# Fitting an antibody to a plant PPR protein

The surface covered by the binder was a patch of helices and connecting loops, where aromatic, aliphatic and charged side chains lay close together. It belonged to a PROP1-like PPR domain-containing protein from rosids, of which this sequence may be just one domain.

Target: MAIPEHQENSKNPMKKKKTHKTPEANFLYELNSFSKSKDLKSAISLYESAISNKTRLNQQHFNTLLYLCSIFATDPESKDLALTYGFRVFDHMMALNIHYDEASITSIARLAAVKGDGDYAFEMVKKLGDYQVLPRLRTYEPALFCFCQKLEAQKAYEVEEDINKVGLSLEEPQIAALLKVSAERG

The binder was an antibody Fv, numbered sequentially along each chain.

Starting design: VH: QVQLVQSGAEVRKPGASTKVSCKASGYTPHFYFIHWVRQAPGQGLEWMGIIALNIALITYAQKLQGRVTMTRDTSTSTVYMELSSLRSEDTAVYYCARLSFGLLILGRSSDYWGQGTLVTVSS VL: QSVLTQPSSVSGTPGQRVTISCSGSSSDIDDYEFNWYQQLPGTAPKLLIYGDNKRPSGVPDRFSGSKSGTSASLAISGLQSEDEADYYCAAREINEPETVFGGGTKLTVL

This is the structural model for those sequences.
Amino acid sequence: MAIPEHQENSKNPMKKKKTHKTPEANFLYELNSFSKSKDLKSAISLYESAISNKTRLNQQHFNTLLYLCSIFATDPESKDLALTYGFRVFDHMMALNIHYDEASITSIARLAAVKGDGDYAFEMVKKLGDYQVLPRLRTYEPALFCFCQKLEAQKAYEVEEDINKVGLSLEEPQIAALLKVSAERG
Amino acid sequence: QVQLVQSGAEVRKPGASTKVSCKASGYTPHFYFIHWVRQAPGQGLEWMGIIALNIALITYAQKLQGRVTMTRDTSTSTVYMELSSLRSEDTAVYYCARLSFGLLILGRSSDYWGQGTLVTVSS
Amino acid sequence: QSVLTQPSSVSGTPGQRVTISCSGSSSDIDDYEFNWYQQLPGTAPKLLIYGDNKRPSGVPDRFSGSKSGTSASLAISGLQSEDEADYYCAAREINEPETVFGGGTKLTVL
């Protein structure tokens, strides 16, 4: 009975380079670079360019833009720009019916809280529950801290109640804020 | 309050064009998306497209692609819908509207519709 | 292309509860939200229900909405003669800006 044949040792090097360079892929690459370097102005310029060039944006693109706006909204020098574009980006996302997720809502809740609109922030978190998407403690924080800072104790307690209902545990910053607003009521 | 006010009724011949304006008042510097929706006599609502006031975003219903053009004048907060190569079946009331699909930030719990513009296409 | 199907007409008598169905024809209609509009003769449509089941300020609580999968329903309890109108459901396709309207339902109050 004959022994099986040996195969020749011939091999092409494996190509690792991705060959397509879509505008969408380039947009994500540049956007991530500006997000890592925390360069809001360049990210906004990139966004405006993508609109003019009709680049198709997806959930990840919108979430990255929203996140970047949300972290700059607390910086006094960038606040107006971050709020302006944060809400524009979110409205754009909604107008295209791009599905949002917990990350989207955390970012928009942060932007709303910077404007003092804790009610909107809390309504958006509850909207996740309507669609059976699990919020995280970070998702509730903008509404909670906004209500506590404004001394709206009853609303802060409603946020705490919802946090407990979804099975999340408060941490020291949330407990401290609730204790402070409770002491004000006395 | 936000209000959408449209230009007046028009009568046009087949093959002509019509351009309907929609002026938004009470808008803040945040952008609004304005939809155009038409309704032929005795018929339902038909979406025609969407245009943003503050950014260069325009999308047309595929069925109308090539015949519809939407433009804006941000200095007067006005959008325009132009429909070319008119046919008798384009006779309709044309509405501009802000439709509340998750956009609660500026118009909480509410829609805004213009009063409608009747465009009649007849020989 | 997605279609929302409504009955062409529904009728009821004062005081009754009526429902108007809205059925999506395609998985692309599996949107997060349905809206409902009331249109009285000679007027622009008026938002009645947004986000499947939420009422704008000024809309009586006898109007209610619900969603199950790609279908939505508008219920009107305590029917009144001024409820006689055309009713439209609306939704959006996933990842598209297009609003899809149902064909409309004429409600007659007998």

All structures and outcomes here were predicted, and none was tested experimentally. Each mutant was compared with the baseline, the best design up to that point.

## Mutant 1

Heavy-chain N54Q with light-chain R92F and N95T sent computed binding sharply down. Heavy-chain Asn54, in CDR-H2, had rested against target Arg88. In light-chain CDR-L3, Arg92 had hydrogen-bonded to the backbone of target Met94, and Asn95 had paired backbones with target Asn97. Phenylalanine cannot donate arginine's side-chain hydrogen bond, but the mutant's placement was too uncertain to confirm a cause.

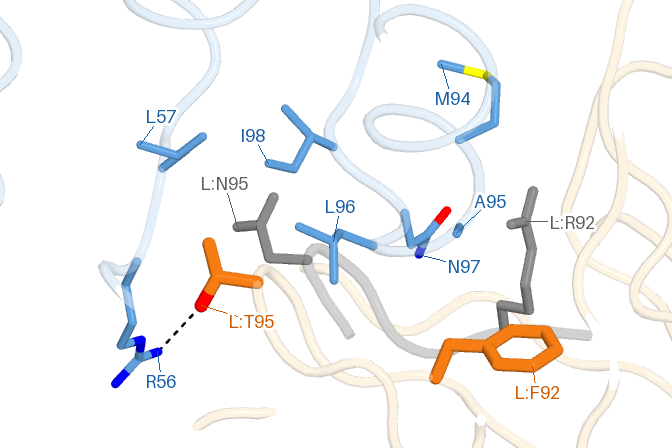
Light-chain N95T and R92F near target Met94, Asn97 and Ile98, with old side chains gray, new ones orange and target residues blue. Each close-up shows one of several predicted models, with close polar atoms joined by dashes; the description keeps to bonds found in a majority of the models.

## Mutant 2

Computed binding fell steeply with heavy-chain F31I and light-chain Y32H and E33S. Both light-chain residues, in CDR-L1, had leaned on target Tyr131, with Tyr32 also reaching target His99. Heavy-chain Phe31 had no steady partner. The smaller light-chain side chains may have left these rings less covered, though no reliable complex emerged.

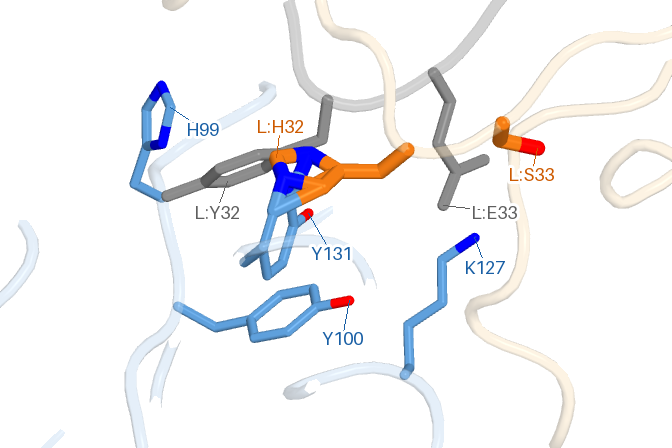
Light-chain Y32H and E33S beside target His99 and Tyr131.

## Mutant 3

Heavy-chain L103F joined light-chain G51R and N95S, and computed binding dropped far below the baseline. Heavy-chain Leu103, in CDR-H3, had made a nonpolar contact with target Met94, where a rigid ring might fit less well. Light-chain Gly51 had no regular contact, while Asn95 had lain against target Ile98. The mutant could not be placed dependably.

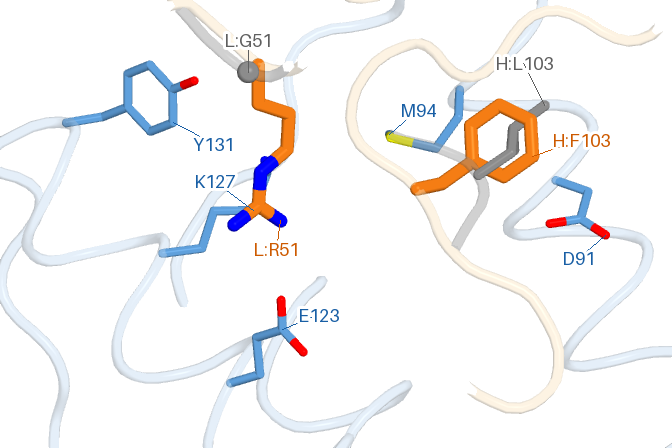
Heavy-chain L103F and light-chain G51R, laid onto the earlier pose, with target Met94, Lys127 and Tyr131.

## Mutant 4

Combining heavy-chain I55W with light-chain G51V and R92G caused a large fall in computed binding. Heavy-chain Ile55 had nestled against target Ile51, and tryptophan may have been too bulky there. Glycine also removed the light-chain Arg92 side chain from beside target Met94 and Asn97. With the docking unresolved, neither explanation could be singled out.

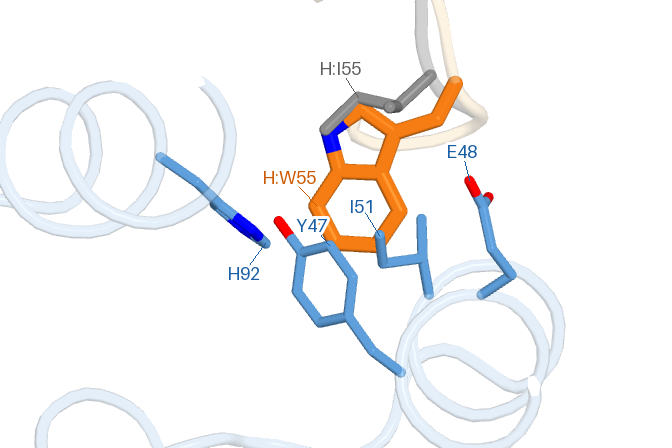
Heavy-chain I55W, overlaid on the earlier pose, near target Tyr47, Ile51 and His92.

## Mutant 5

The heavy-chain replacements H30K, L103Y and R108K took computed binding a long way down. His30, in CDR-H1, had touched target Phe87, and Leu103 had met target Met94, while Arg108 lacked a stable partner. A charge and a hydroxyl may have suited those nonpolar neighbors poorly, but the new contacts remained unknown.

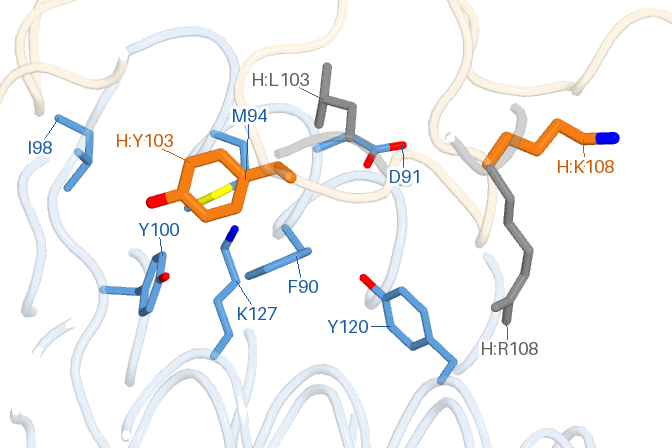
Heavy-chain L103Y and R108K, superimposed on the earlier pose, with target Phe90, Met94 and Tyr100.

## Mutant 6

With heavy-chain I55R and light-chain E33A and E93D, computed binding declined heavily. Arginine put a charge where heavy-chain Ile55 had met target Ile51, and alanine shortened the light-chain residue facing target Tyr131. Light-chain Glu93 had bonded to target Asn97 through its backbone, which aspartate could in principle still do. No trustworthy arrangement was found.

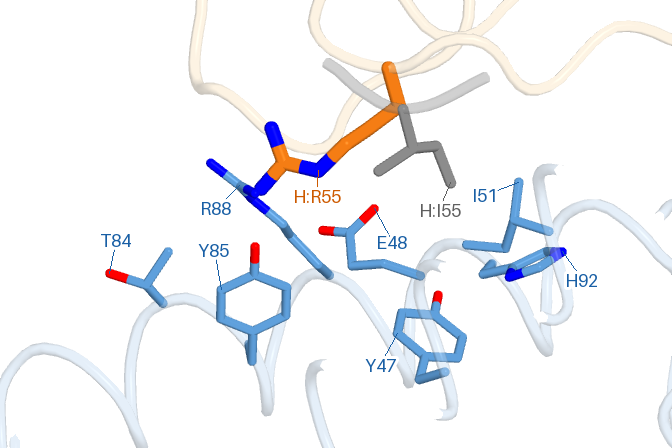
Heavy-chain I55R, laid onto the earlier pose, near target Ile51, Arg88 and His92.

## Mutant 7

Heavy-chain F101Y and R108Y, together with light-chain P97I, lowered computed binding greatly. Of the original residues, only light-chain Pro97 had consistently touched the target, at Leu96. Losing its ring may have loosened CDR-L3, although the mutant's position was too doubtful to tell.

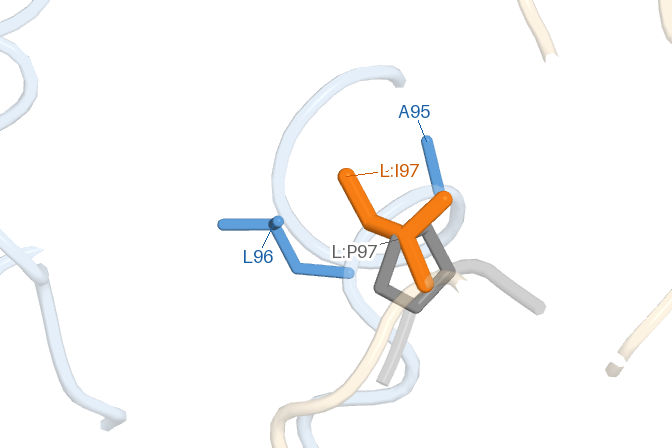
Light-chain P97I beside target Ala95 and Leu96.

## Mutant 8

Computed binding plunged after the heavy-chain replacements L57N, L103T and I105T. The original side chains had lain against target His92, Met94 and Phe87, respectively. Each became more polar, plausibly weakening the hydrophobic contact made by CDR-H2 and CDR-H3. The mutant had no dependable binding geometry.

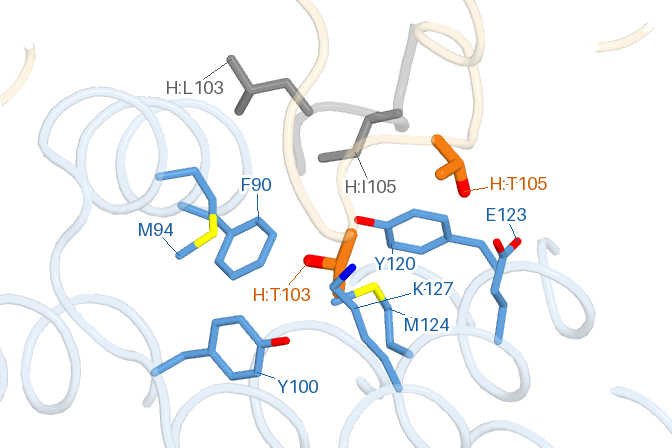
Heavy-chain L103T and I105T, overlaid on the earlier pose, with target Phe90, Met94 and Tyr120.

## Mutant 9

Heavy-chain A56P and G102R with light-chain E33D raised computed binding. The binder shifted on the target. Heavy-chain Pro56 settled against target Ile51, which alanine had only grazed. Heavy-chain Arg102 reached target His99 and Tyr131, where glycine had offered no steady contact.

Light-chain Asp33 hydrogen-bonded to target Asn97 and His99, in place of glutamate's contact with Tyr131, suggesting that the shorter acid suited this polar loop. Light-chain Lys54 traded its salt bridge with target Asp130 for a bond to that residue's backbone. The gain could not be divided among the replacements, and all three entered the baseline.

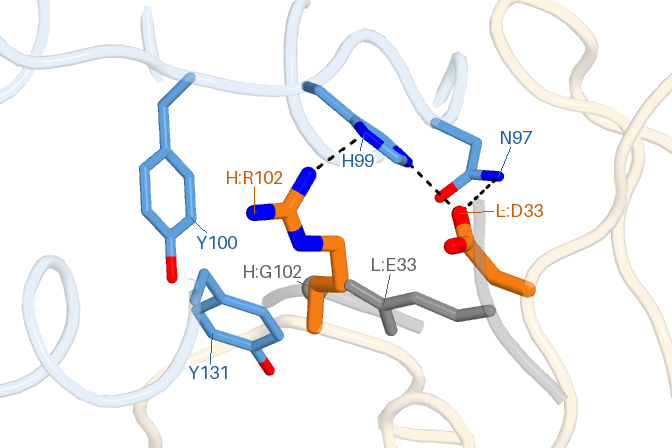
Heavy-chain G102R and light-chain E33D near target Asn97, His99 and Tyr131, with the old binder laid onto the new pose.

## Mutant 10

Computed binding went down with heavy-chain P29Y, F31N and N54F. In CDR-H1, Tyr29 reached target Phe87, Lys115 and Tyr120 and hydrogen-bonded to Asp117, whereas proline had no steady partner. Heavy-chain Asn31 sat closer against target Asp91 than phenylalanine had, and Phe54 only skimmed target Arg88, much as asparagine had. These added contacts did not explain the decline.

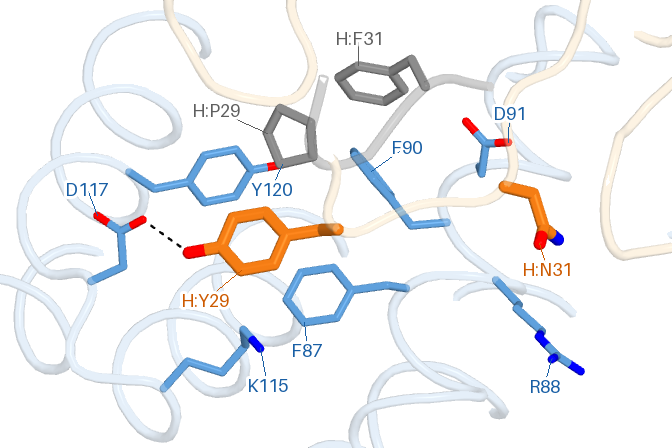
Heavy-chain P29Y and F31N near target Phe87, Asp91, Asp117 and Tyr120.

## Mutant 11

Heavy-chain Y32I and P56D plus light-chain R92N reduced computed binding. Heavy-chain Asp56 merely brushed target Ile51, a poor chemical match for an acid, and Ile32 lost tyrosine's faint contact with target Asp91. Light-chain Asn92 stayed beside target Asn97 but lacked arginine's hydrogen bond to the Ala95 backbone, perhaps being too short. The binder also moved, taking heavy-chain Arg102 off target His99 and Tyr131.

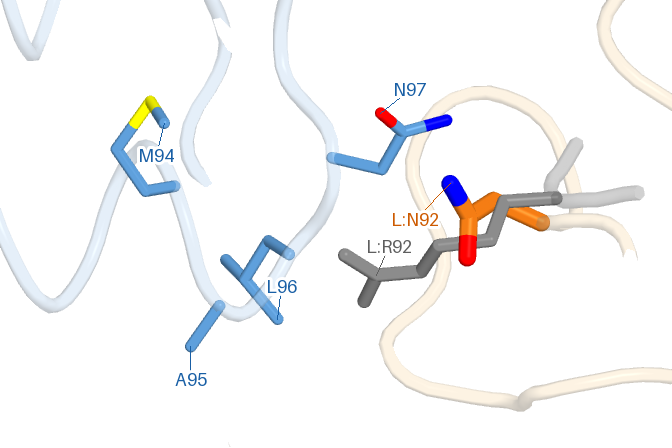
Light-chain R92N beside target Ala95 and Asn97.

## Mutant 12

A steep drop in computed binding followed heavy-chain F31N with light-chain R92Q and I94Y. Heavy-chain Phe31 had lightly touched target Asp91 and Tyr120. Light-chain Arg92 had bonded to the backbone of target Ala95, and Ile94 had rested on target His99. Tyrosine might have crowded that loop, but the complex was too uncertain to judge any replacement separately.

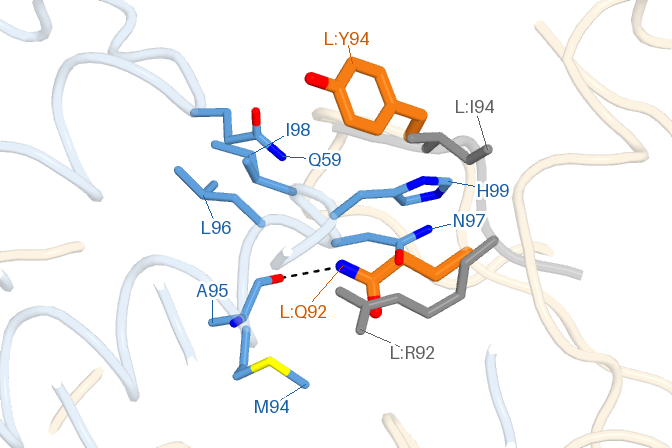
Light-chain R92Q and I94Y near target Ala95, Asn97 and His99.

## Mutant 13

Heavy-chain L104P and light-chain D28W and E98K pushed computed binding far down. Heavy-chain Leu104 had only grazed target Lys127, light-chain Asp28 had grazed target Lys11, and light-chain Glu98 had no lasting contact. Such sparse contacts explained little. Proline may have distorted CDR-H3, though no credible placement was available to show it.

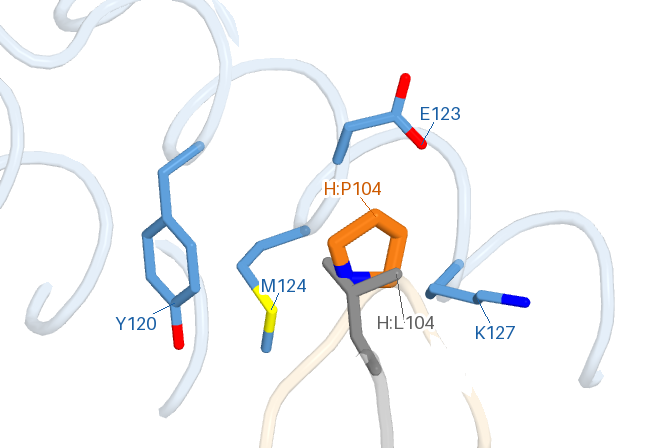
Heavy-chain L104P, superimposed on the earlier pose, near target Met124 and Lys127.

## Mutant 14

With heavy-chain R102I and L104K and light-chain S26D, computed binding sank sharply. The binder shifted, and heavy-chain Ile102 met target Met94 instead of His99 and Tyr131. Heavy-chain Lys104 only brushed target Glu123, while light-chain position 26 stayed out of steady contact. Light-chain Lys54 also left target Tyr131, so losing coverage of that ring may have mattered.

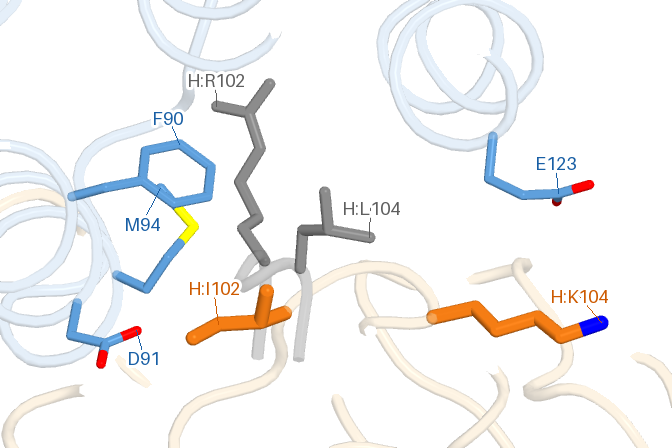
Heavy-chain R102I and L104K near target Met94 and Glu123, with the old binder laid onto the new pose.

## Mutant 15

Computed binding rose with heavy-chain P29Y and Y32G and light-chain I94E. Heavy-chain Tyr29 again set its ring among target Phe87, Lys115 and Tyr120 and hydrogen-bonded to Asp117. Heavy-chain Gly32 remained marginal at target Asp91, but removing tyrosine's bulk may have helped neighboring His30 form its new hydrogen bond there. Light-chain Glu94 extended isoleucine's contact with target His99 to Ile98.

Some contacts were lost, including that of heavy-chain Arg102 with target Tyr131. Since P29Y had also appeared in mutant 10, its value may have depended on its companions. All three replacements were carried into the baseline.

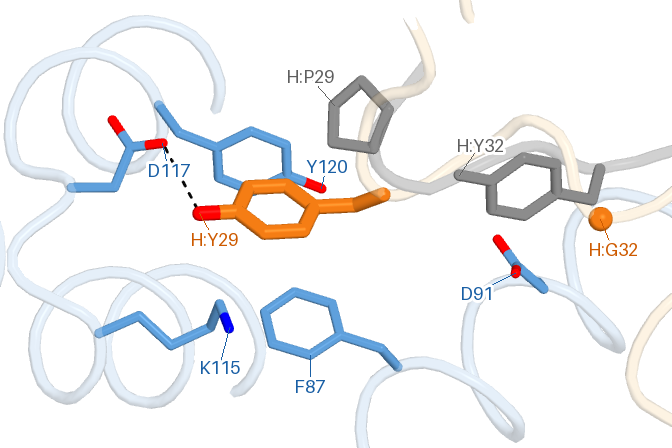
Heavy-chain P29Y and Y32G near target Phe87, Asp91, Asp117 and Tyr120.

## Mutant 16

Heavy-chain L106K with light-chain R92Y and E96W brought computed binding down dramatically. Tryptophan could not preserve the salt bridge from light-chain Glu96 to target Arg56, and tyrosine displaced the arginine that had bonded to the backbone of target Ala95. Heavy-chain Leu106 had scarcely reached target Glu123. Losing the polar anchors was a plausible cause, but the mutant's docking stayed unresolved.

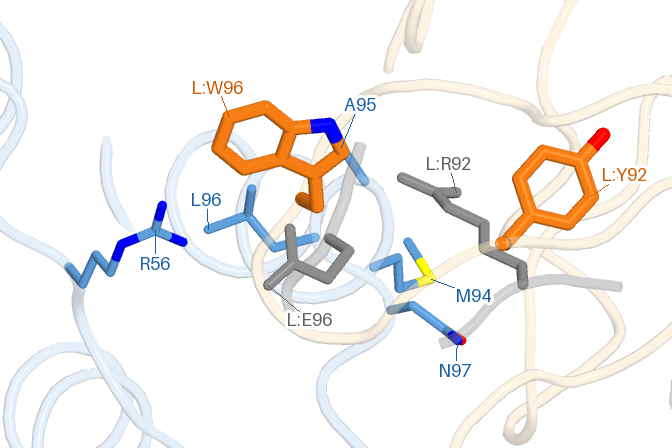
Light-chain E96W and R92Y near target Arg56, Ala95 and Asn97.

## Mutant 17

Heavy-chain N54F and I55L with light-chain R92Q moved computed binding up. Heavy-chain Phe54 kept asparagine's contact with target Arg88, offering an aromatic face to a cation. Heavy-chain Leu55 lay against target Tyr47, Ile51 and His92, whereas isoleucine had met Arg88 and His92, and nearby Leu57 gained contact with Ile51.

Light-chain Gln92 preserved the hydrogen bond to the backbone of target Ala95 and added one from its own backbone to Asn97. N54F and R92Q had each appeared in a losing mutant, so the credit belonged to the combination, which became the baseline.

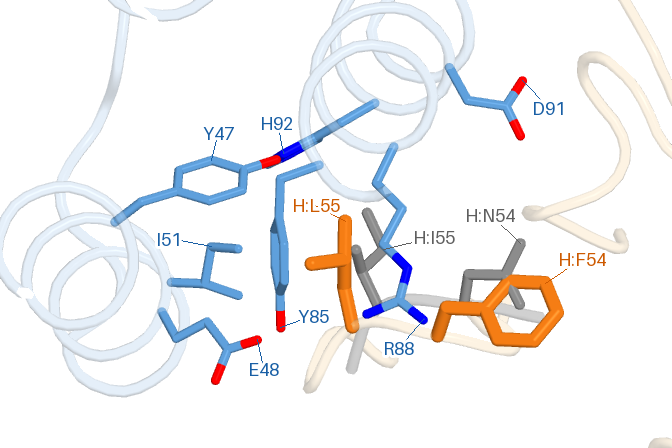
Heavy-chain I55L and N54F near target Tyr47, Ile51, Arg88 and His92.

## What this target wants

Mutant 17 was the best design overall, with a confidently modelled interface and computed binding far above the start. It carried heavy-chain P29Y, Y32G, N54F, I55L, A56P and G102R, and light-chain E33D, R92Q and I94E.

Final design: VH: QVQLVQSGAEVRKPGASTKVSCKASGYTYHFGFIHWVRQAPGQGLEWMGIIALFLPLITYAQKLQGRVTMTRDTSTSTVYMELSSLRSEDTAVYYCARLSFRLLILGRSSDYWGQGTLVTVSS VL: QSVLTQPSSVSGTPGQRVTISCSGSSSDIDDYDFNWYQQLPGTAPKLLIYGDNKRPSGVPDRFSGSKSGTSASLAISGLQSEDEADYYCAAQEENEPETVFGGGTKLTVL

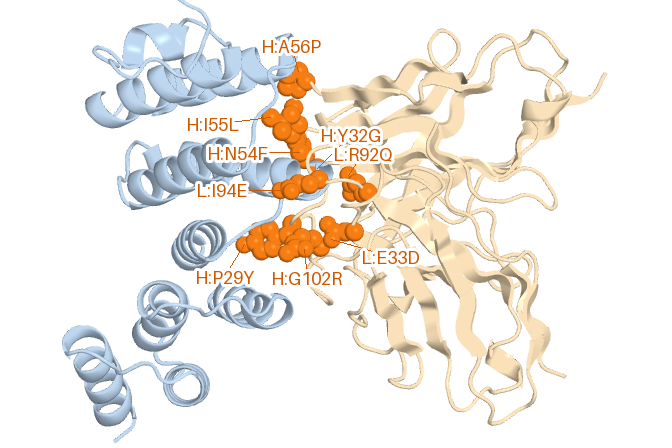
The final complex, with the target pale blue, the binder pale orange and side chains that differ from the start as orange spheres.

Along the target's helices, the predictions favored mostly nonpolar heavy-chain side chains. Leu55, Pro56 and Leu57 gathered around target Ile51, with aromatic Phe54 at target Arg88. Tyr29 and His30 covered the area around target Phe87 and Tyr120, while Leu103 and Ile105 spanned target Met94 and Met124. Charge had its place too: heavy-chain Arg98 paired with target Asp91, and Arg102 lay against target His99 and Tyr131.

At the target's loops, the predictions favored polar light-chain partners. Asp33 bonded to target Asn97 and His99, Gln92 and Glu94 bonded to the target's backbone, and Asn95 and Glu96 engaged target Arg56, the latter through a salt bridge.

The predictions argued against charge at heavy-chain 55 or 56, tryptophan at 55, and aromatic or polar replacements for Leu103. In the light chain, they disfavored aromatic or short residues at 92 and the loss of Asn95 or Glu96. Every replacement was tested in company, so these preferences remained inferences from combinations.